Design review of a nanobody against a Helicobacter DUF177 protein

The starting design is a 126-residue nanobody (VHH) modelled against the strands of a DUF177 domain-containing protein from Helicobacter. The target sequence may represent just one domain of that protein.

Target: MKLEMRKIASNVPKKISLEYEGVSLEGEVVRLNGKIFRLNARIKGELMLVCSLSGKEFKRQIDEPLVLHVSDGVWDMQSQSLGFDNLDVIESFNGFIDLSEILRSEVESIKLDYHYTD

Starting design: EVQLLESGGGEVQPGGSLRLSCAASGFTFSGALMSWYRQAPGKQREWVSTIGIFGNTLYAESVKGRFTISRDNAKNTLYLQMSSLRAEDTAVYYCAAAKQYAGAIDLENEDDYDYWGQGTLVTVKP

The two are predicted to dock like this:
């Protein structure tokens, strides 16, 4: 799913649900200003993972918040007044928020973490 | 044939509580995203709450903290527990189901839902 940034009005959250490989993402996207958007969502479901220590497959329940920001173009100091100071800002240069890619990337990140932890 | 049958509506005093049920048949309930909508007299139908297939819940700001959505997949039943009811909660409440295929669902777009119930009336008396 790709959300067109120009169609997301200030203070009118876009409420969404999508699914990827046994997990779902439900939440909302809100425009904070002319360039910055916040995704505030929750990822839930079940993943098949492989234990890095034993090599055995196992299922893991996933229930995690996902909060990140997307910039329309280059991220700069313009959003310092928004009250966030993390580094979870994705720069987009095509005028879209690609929710499918965000969910896919998060799922792959979870899979990589479990490869290294035991 | 798909059916969604709401029940539990009725009259209640302000501050009271009601529990709505939606009995589902004719589709795989556990694989569907489920929502409650409501329509007050003379108004457009509006989204109230959603519960995803894995139990994640979302609420309209007007009901957050007062309403609780839940599902029982073994009984093919969706619930809405309503508390601290107000006059503005008076409406016909509808159950809606969306089958999640490839692509995303706009939770507030009625056209993204595949199945609808007939509704149950909730009246909060002044």
């Amino acid at each position: 799913m790709k959300l067109e940034m120009r169609k997301i009005a200030s203070n009118v959250p876009k409420k969404i649900s999508l699914e990827y490989e046994g997990v779902s993402l439900e939440g909302e996207v809100v425009r904070l200003n002319g360039k910055i958007f916040r995704l505030n969502a929750r990822i839930k479901g079940e993943l098949m993972l492989v234990c890095s220590l034993s090599g055995k497959e196992f299922k893991r329940q996933i229930d995690e918040p996902l909060v990140l920001h997307v910039s329309d173009g280059v991220w700069d100091m313009q959003s310092q007044s928004l009250g966030f100071d993390n580094l979870d800002v994705i720069e987009s240069f095509n005028g879209f928020i690609d929710l499918s890619e965000i969910l896919r990337s998060e799922v792959e990140s979870i899979k990589l973490d479990y490869h290294y932890t035991d | 044939e798909v059916q969604l049958l709401e029940s539990g509506g009725g009259e209640v005093q302000p501050g009271g509580s009601l529990r709505l049920s939606c009995a589902a048949s004719g589709f795989t309930f556990s694989g569907a995203l489920m929502s409650w909508y409501r329509q007050a007299p003379g108004k457009q139908r509006e989204w109230v709450s959603t519960i995803g297939i894995f139990g994640n819940t979302l609420y309209a700001e007007s009901v957050k903290g007062r309403f609780t959505i839940s599902r029982d997949n073994a009984k093919n039943t969706l619930y809405l527990q309503m508390s601290s009811l107000r006059a503005e909660d008076t409406a016909v409440y509808y159950c809606a189901a969306a089958k999640q295929y490839a692509g995303a669902i706009d939770l507030e777009n009625e056209d993204d839902y595949d199945y609808w119930g007939q509704g149950t009336l909730v009246t909060v008396k002044p």

Nothing here has been assayed; all structures and effects on binding are a model's predictions. Residues are numbered sequentially along each chain, not by an antibody scheme.

The binder sits on the target mainly through CDR3 and CDR2. In CDR3, I105 and L107 form backbone-to-backbone hydrogen bonds with target S17 and K15 respectively, much as neighbouring strands do in a sheet. L107 also rests against target K15 and I16. Around this pairing, binder D106 makes a salt bridge to target K14, Q100 hydrogen bonds to target S17, and A104 touches target M1. Binder E108 and the framework residue W47 both lie against target K15.

In CDR2, F54 covers target G22, V23, S24, K44 and G45, and its backbone hydrogen bonds to K44. Binder N56 sits among target E26, R42 and K44, with a hydrogen bond to the E26 backbone, while binder L58 lies over target E26 and G27.

The first variant carries Q100->H in CDR3, and predicted binding is about unchanged. The glutamine's hydrogen bond to target S17 disappears, and the histidine finds no lasting partner. Elsewhere, binder K64 comes near target K15, bringing like charges together. The side-chain bond to S17 therefore appears dispensable. The starting design remains the best design so far.

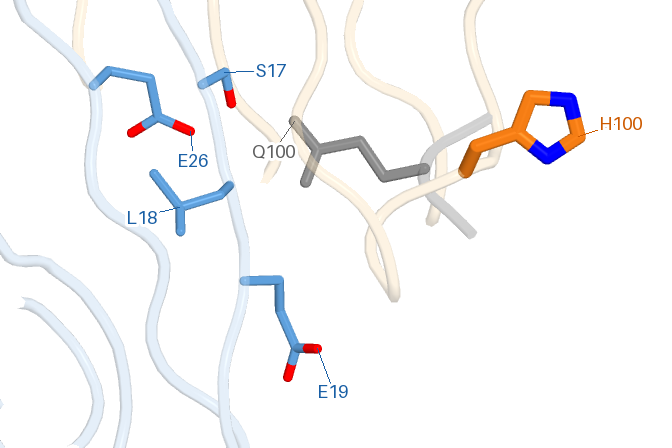
Binder Q100->H beside target S17, L18, E19 and E26, with the old side chain in gray, the new one in orange and target residues in blue. Each close-up shows one of several predicted models, with close polar atoms joined by dashes; the discussion ignores those that don't recur across predictions.

With Q100->I at the same position, the binder is less likely to bind, by the model. No reliable placement emerges, so the isoleucine's contacts cannot be read. Losing the bond to target S17 is an unlikely explanation, since histidine gives it up at no apparent cost. A hydrophobic side chain that branches next to the backbone may suit the loop poorly here. The edit is dropped.

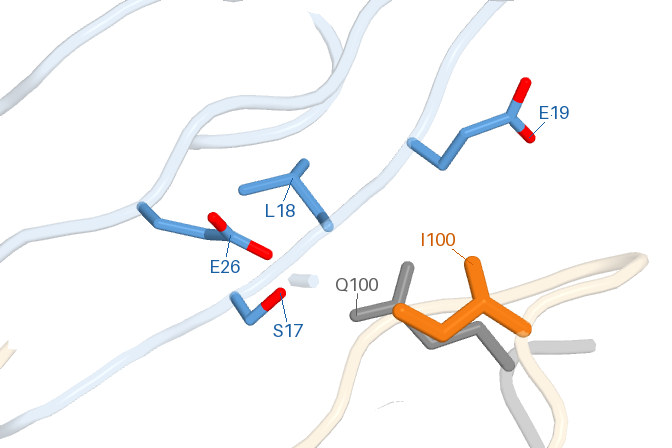
Binder Q100->I with target S17, L18, E19 and E26.

In CDR2, the edit N56->Y brings a large predicted loss. Asparagine fits among the charged target residues E26, R42 and K44 and reaches the E26 backbone, whereas the tyrosine variant cannot be placed with confidence. A plausible reading is that this polar site has too little room for an aromatic ring. N56 stays.

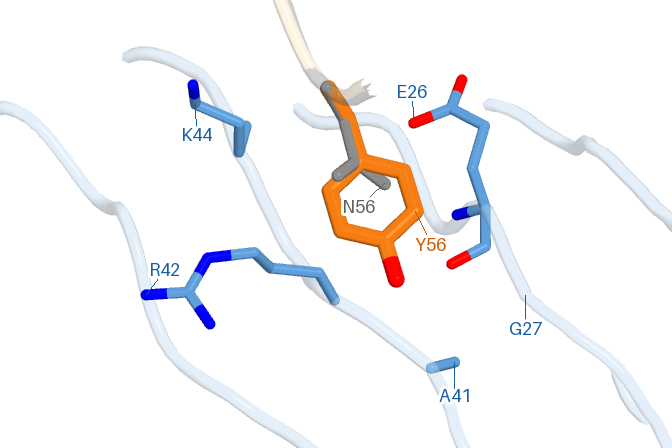
Binder N56->Y, overlaid on the earlier design's pose, with target E26, G27, A41, R42 and K44.

At the neighbouring binder position, G55->W makes predicted binding much weaker. The glycine only grazes target K44, and with tryptophan the model settles on no dependable arrangement. Glycine allows backbone angles that other residues resist, so the edit may distort the turn between binder F54 and N56, or it may simply add too much bulk. G55 is kept.

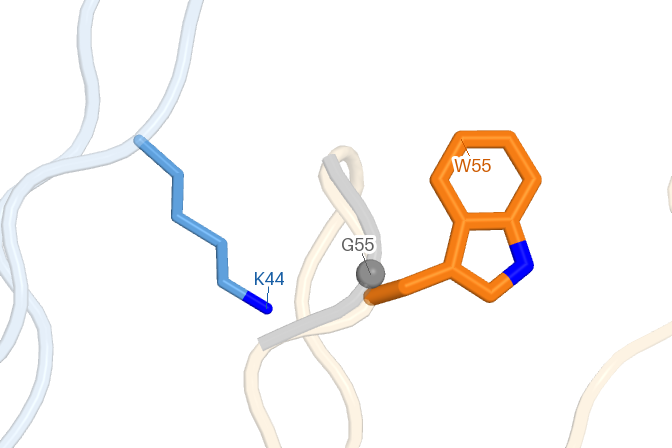
Binder G55->W next to target K44.

The next variant combines Q100->P and I105->L in CDR3, and it is superior by the score. Proline gives up the hydrogen bond to target S17 and lies against target E19, which binder I53 now touches as well. Leucine preserves the backbone pairing with S17. Proline may help by stiffening the loop, or leucine by fitting more easily along the strand, but the edits arrive together and neither can take the credit alone. Both are carried forward in the best design so far.

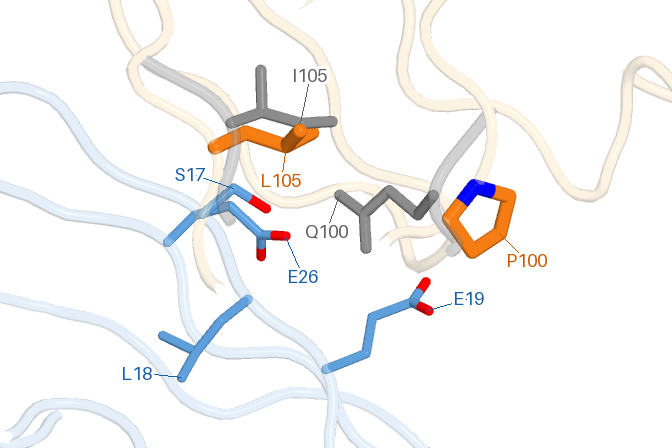
Binder Q100->P and I105->L with target S17, L18, E19 and E26.

On this new background, the predicted effect of N56->I is strongly negative. Before the edit, the asparagine contacts target E26, R42 and K44, with its hydrogen bond now going to the R42 backbone. Afterwards, the binder's position is uncertain. Isoleucine has no side-chain group that can hydrogen bond, and it is probably a poor match for these charged neighbours. The edit is not retained.

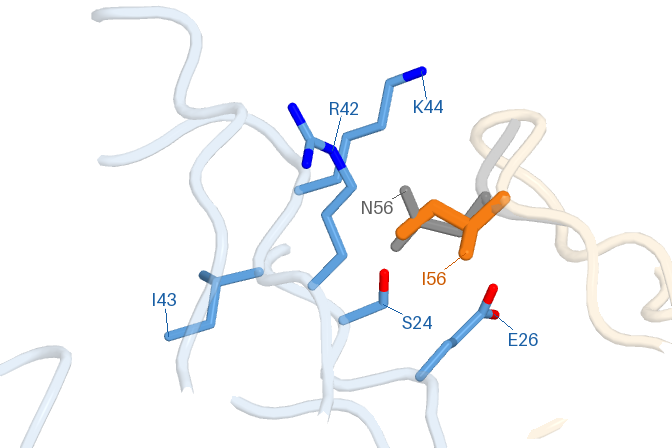
Binder N56->I among target S24, E26, R42, I43 and K44.

The CDR3 edit G103->M gives weaker predicted binding. Methionine, like the glycine it replaces, only brushes target M1, S17 and L18, so the longer side chain adds no real packing. Meanwhile, binder I53 loses its contact with target E19. The loop may need glycine's flexibility here, and G103 stays.

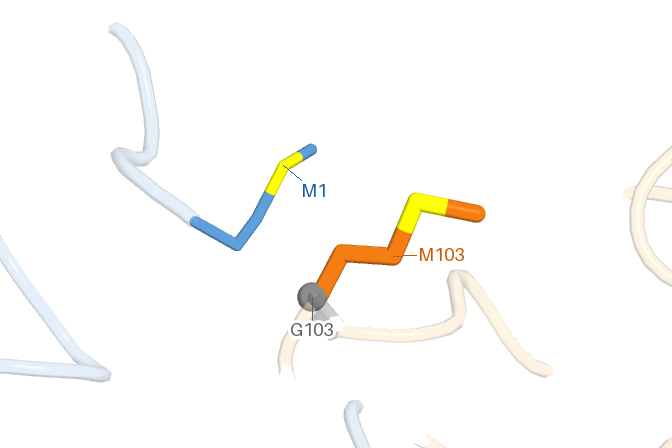
Binder G103->M near target M1.

With F54->Y in CDR2, the design is about as likely to bind as before, by the model. The ring still covers target G22, V23, S24, K44 and G45, the backbone bond to K44 persists, and tyrosine adds a hydrogen bond to the G22 backbone. Against that, binder I53 leaves target E19, and binder K64 approaches target K15. These changes may cancel, or the new bond may only repay the cost of taking a hydroxyl out of water. Either ring seems acceptable, and F54 is retained.

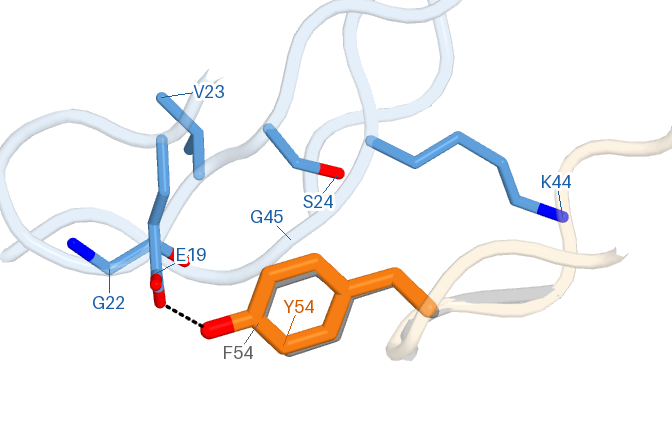
Binder F54->Y with target E19, G22, V23, S24, K44 and G45.

The variant with L107->I in CDR3 is far inferior by the score. Isoleucine keeps the backbone bond to target K15 and the packing against K15 and I16, and it even reaches S17, but the binder shifts on the target. The contacts alone do not explain the loss. Moving the branch point next to the backbone may force the paired strands into a less favorable alignment. L107 stays.

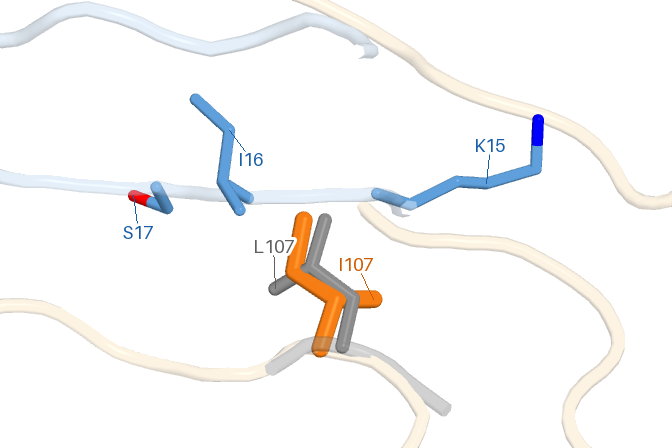
Binder L107->I against target K15, I16 and S17.

Pairing L33->Q in CDR1 with L58->R in CDR2 makes the design much less likely to bind, by the model. L33 has only glancing contact with target S17 and E26, while L58 lies over target E26 and G27. The variant has no trustworthy placement to compare with these. Both edits exchange a hydrophobic side chain for a polar or charged one, which could remove packing or unsettle the binder's own loops. Their shares of the loss cannot be separated, and both leucines are kept.

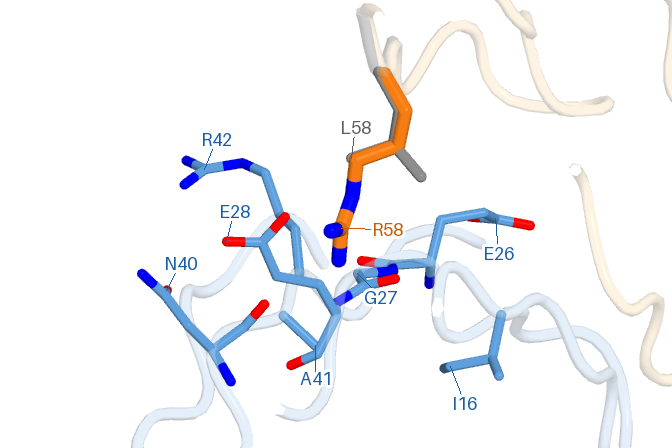
Binder L58->R, overlaid on the earlier design's pose, with target I16, E26, G27, E28, N40, A41 and R42.

The CDR2 edits I53->T and Y59->F together have a roughly neutral predicted effect. Threonine replaces isoleucine's packing against target E19 with a hydrogen bond to the same residue. Phenylalanine, like tyrosine, hardly reaches target K15, and binder K64 again comes close to that lysine. This suggests that E19 accepts either kind of contact, although opposing effects of the two edits cannot be excluded. Neither is carried forward.

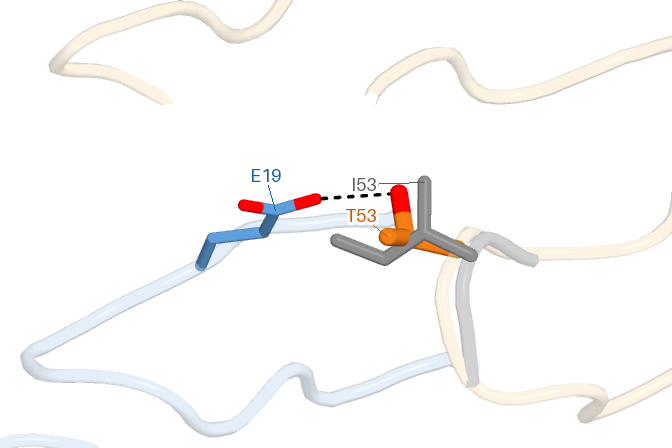
Binder I53->T beside target E19.

In CDR3, A104->V brings a predicted gain. In the best design so far, the alanine touches target M1 and L18. Valine keeps those contacts and extends to I16 on the target strand and L99 on a target helix. Its extra methyl groups probably fill a hydrophobic patch that alanine only partly covers, right beside the backbone pairing. V104 joins P100 and L105 in the best design so far.

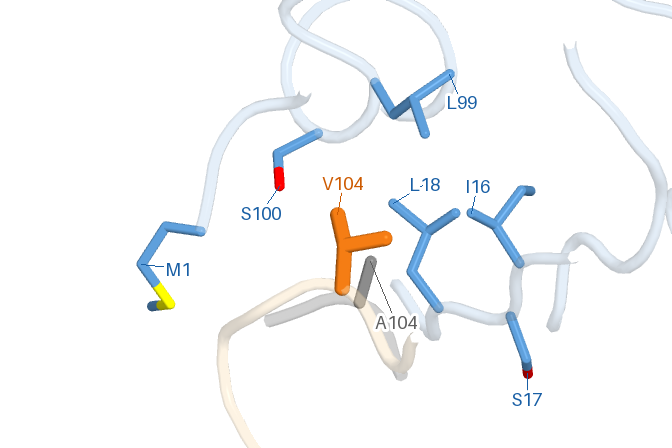
Binder A104->V with target M1, I16, S17, L18, L99 and S100.

When N56->I is repeated with V104 present, predicted binding is again much weaker. This time the contacts can be read: isoleucine touches target E26, R42 and K44, just as asparagine does, while binder F54 loses contact with target V23. The asparagine shows no hydrogen bond in this background, so a lost bond cannot be the whole explanation. More likely, a nonpolar group sits badly among the charges and disturbs the nearby ring. The edit is dropped again.

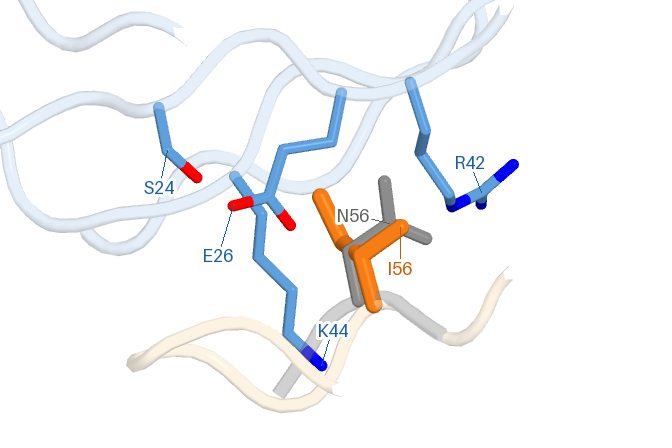
Binder N56->I with target S24, E26, R42 and K44.

The variant with N56->T is about level with the best design so far by the score. Threonine touches only target E26, giving up R42 and K44, and binder K64 draws near target K15. Threonine branches next to the backbone as isoleucine does, so branching alone is unlikely to be the trouble at this position. Small size and polarity seem to matter more than how much of the site is touched. N56 is retained.

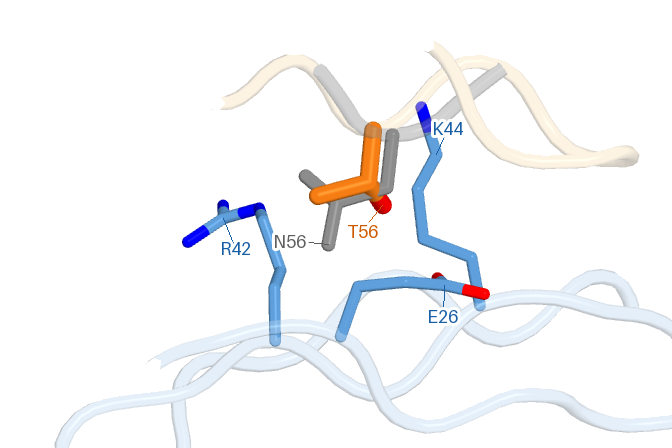
Binder N56->T with target E26, R42 and K44.

Combining N56->I with L105->I, which restores the starting residue at 105, gives a predicted loss. Binder position 56 still touches target E26, R42 and K44, and position 105 keeps both its backbone bond and its packing with target S17, so the contacts offer no explanation. The loss is milder than with N56->I alone. Isoleucine at 105 thus seems to soften the penalty in this setting, a further reason not to assume that leucine drove the earlier paired gain. Neither edit is kept.

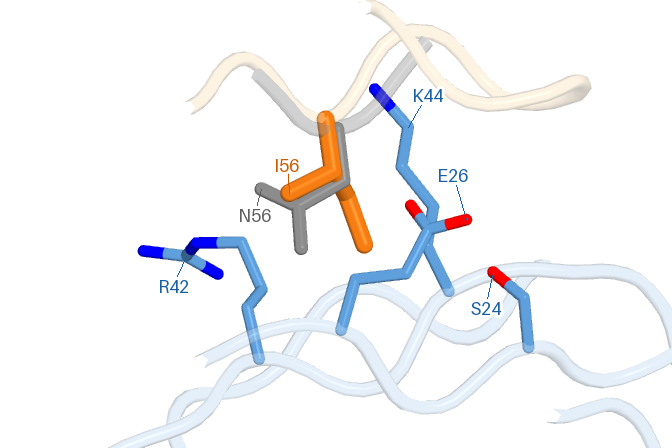
Binder N56->I in the paired variant, with target S24, E26, R42 and K44.

With A102->D in CDR3, predicted binding stays about the same. Neither alanine nor aspartate makes a persistent contact with the target, so the added charge probably faces solvent. The edit is not carried forward.

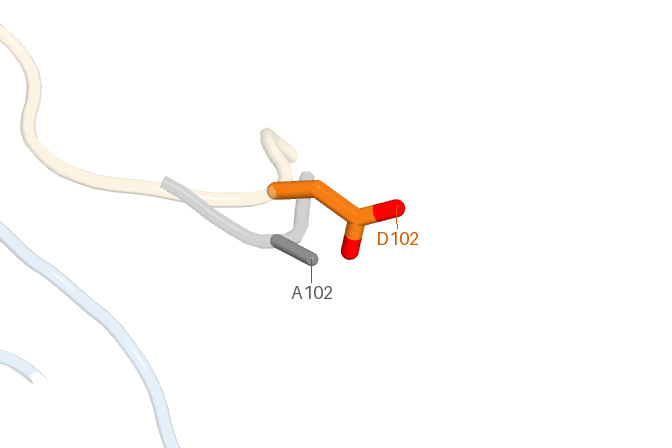
Binder A102->D, with no target residue close enough to be drawn.

The best design overall carries Q100->P, A104->V and I105->L. It is far superior to the starting design by the score, although the model has only moderate confidence in its interface.

Final design: EVQLLESGGGEVQPGGSLRLSCAASGFTFSGALMSWYRQAPGKQREWVSTIGIFGNTLYAESVKGRFTISRDNAKNTLYLQMSSLRAEDTAVYYCAAAKPYAGVLDLENEDDYDYWGQGTLVTVKP

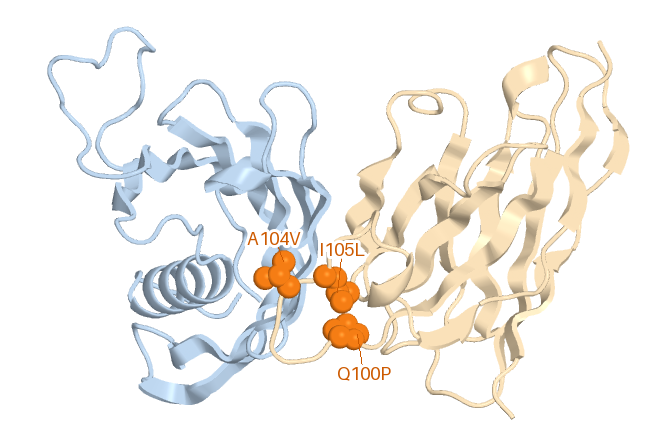
The whole final complex, with the target in pale blue, the binder in pale orange and the side chains that differ from the start as orange spheres.

Against this target, the predictions favor a CDR3 that pairs its backbone with target K15 and S17 through binder positions 107 and 105. Leucine is strongly preferred to isoleucine at 107, while either maintains the pairing at 105. Valine at binder 104, reaching the hydrophobic patch of target M1, I16, L18 and L99, is the only predicted gain traced to a single edit. Proline at binder 100 fits against target E19, though its benefit is seen only together with L105. The salt bridge from binder D106 to target K14, and the contacts of W47 and E108 with target K15, are present at both start and finish but are untested.

In CDR2, the predictions favor an aromatic ring at 54 over target G22 to S24, K44 and G45, glycine at 55, and a small polar residue such as asparagine or threonine at 56, facing target E26. They argue against bulky or hydrophobic side chains at binder 56, large replacements for G55 or G103, isoleucine at 100, and making L33 and L58 polar together. Added hydrogen bonds from binder 53 or 54 come with no predicted gain, so the better-supported approach is to fill the hydrophobic patch while preserving the shape of both loops.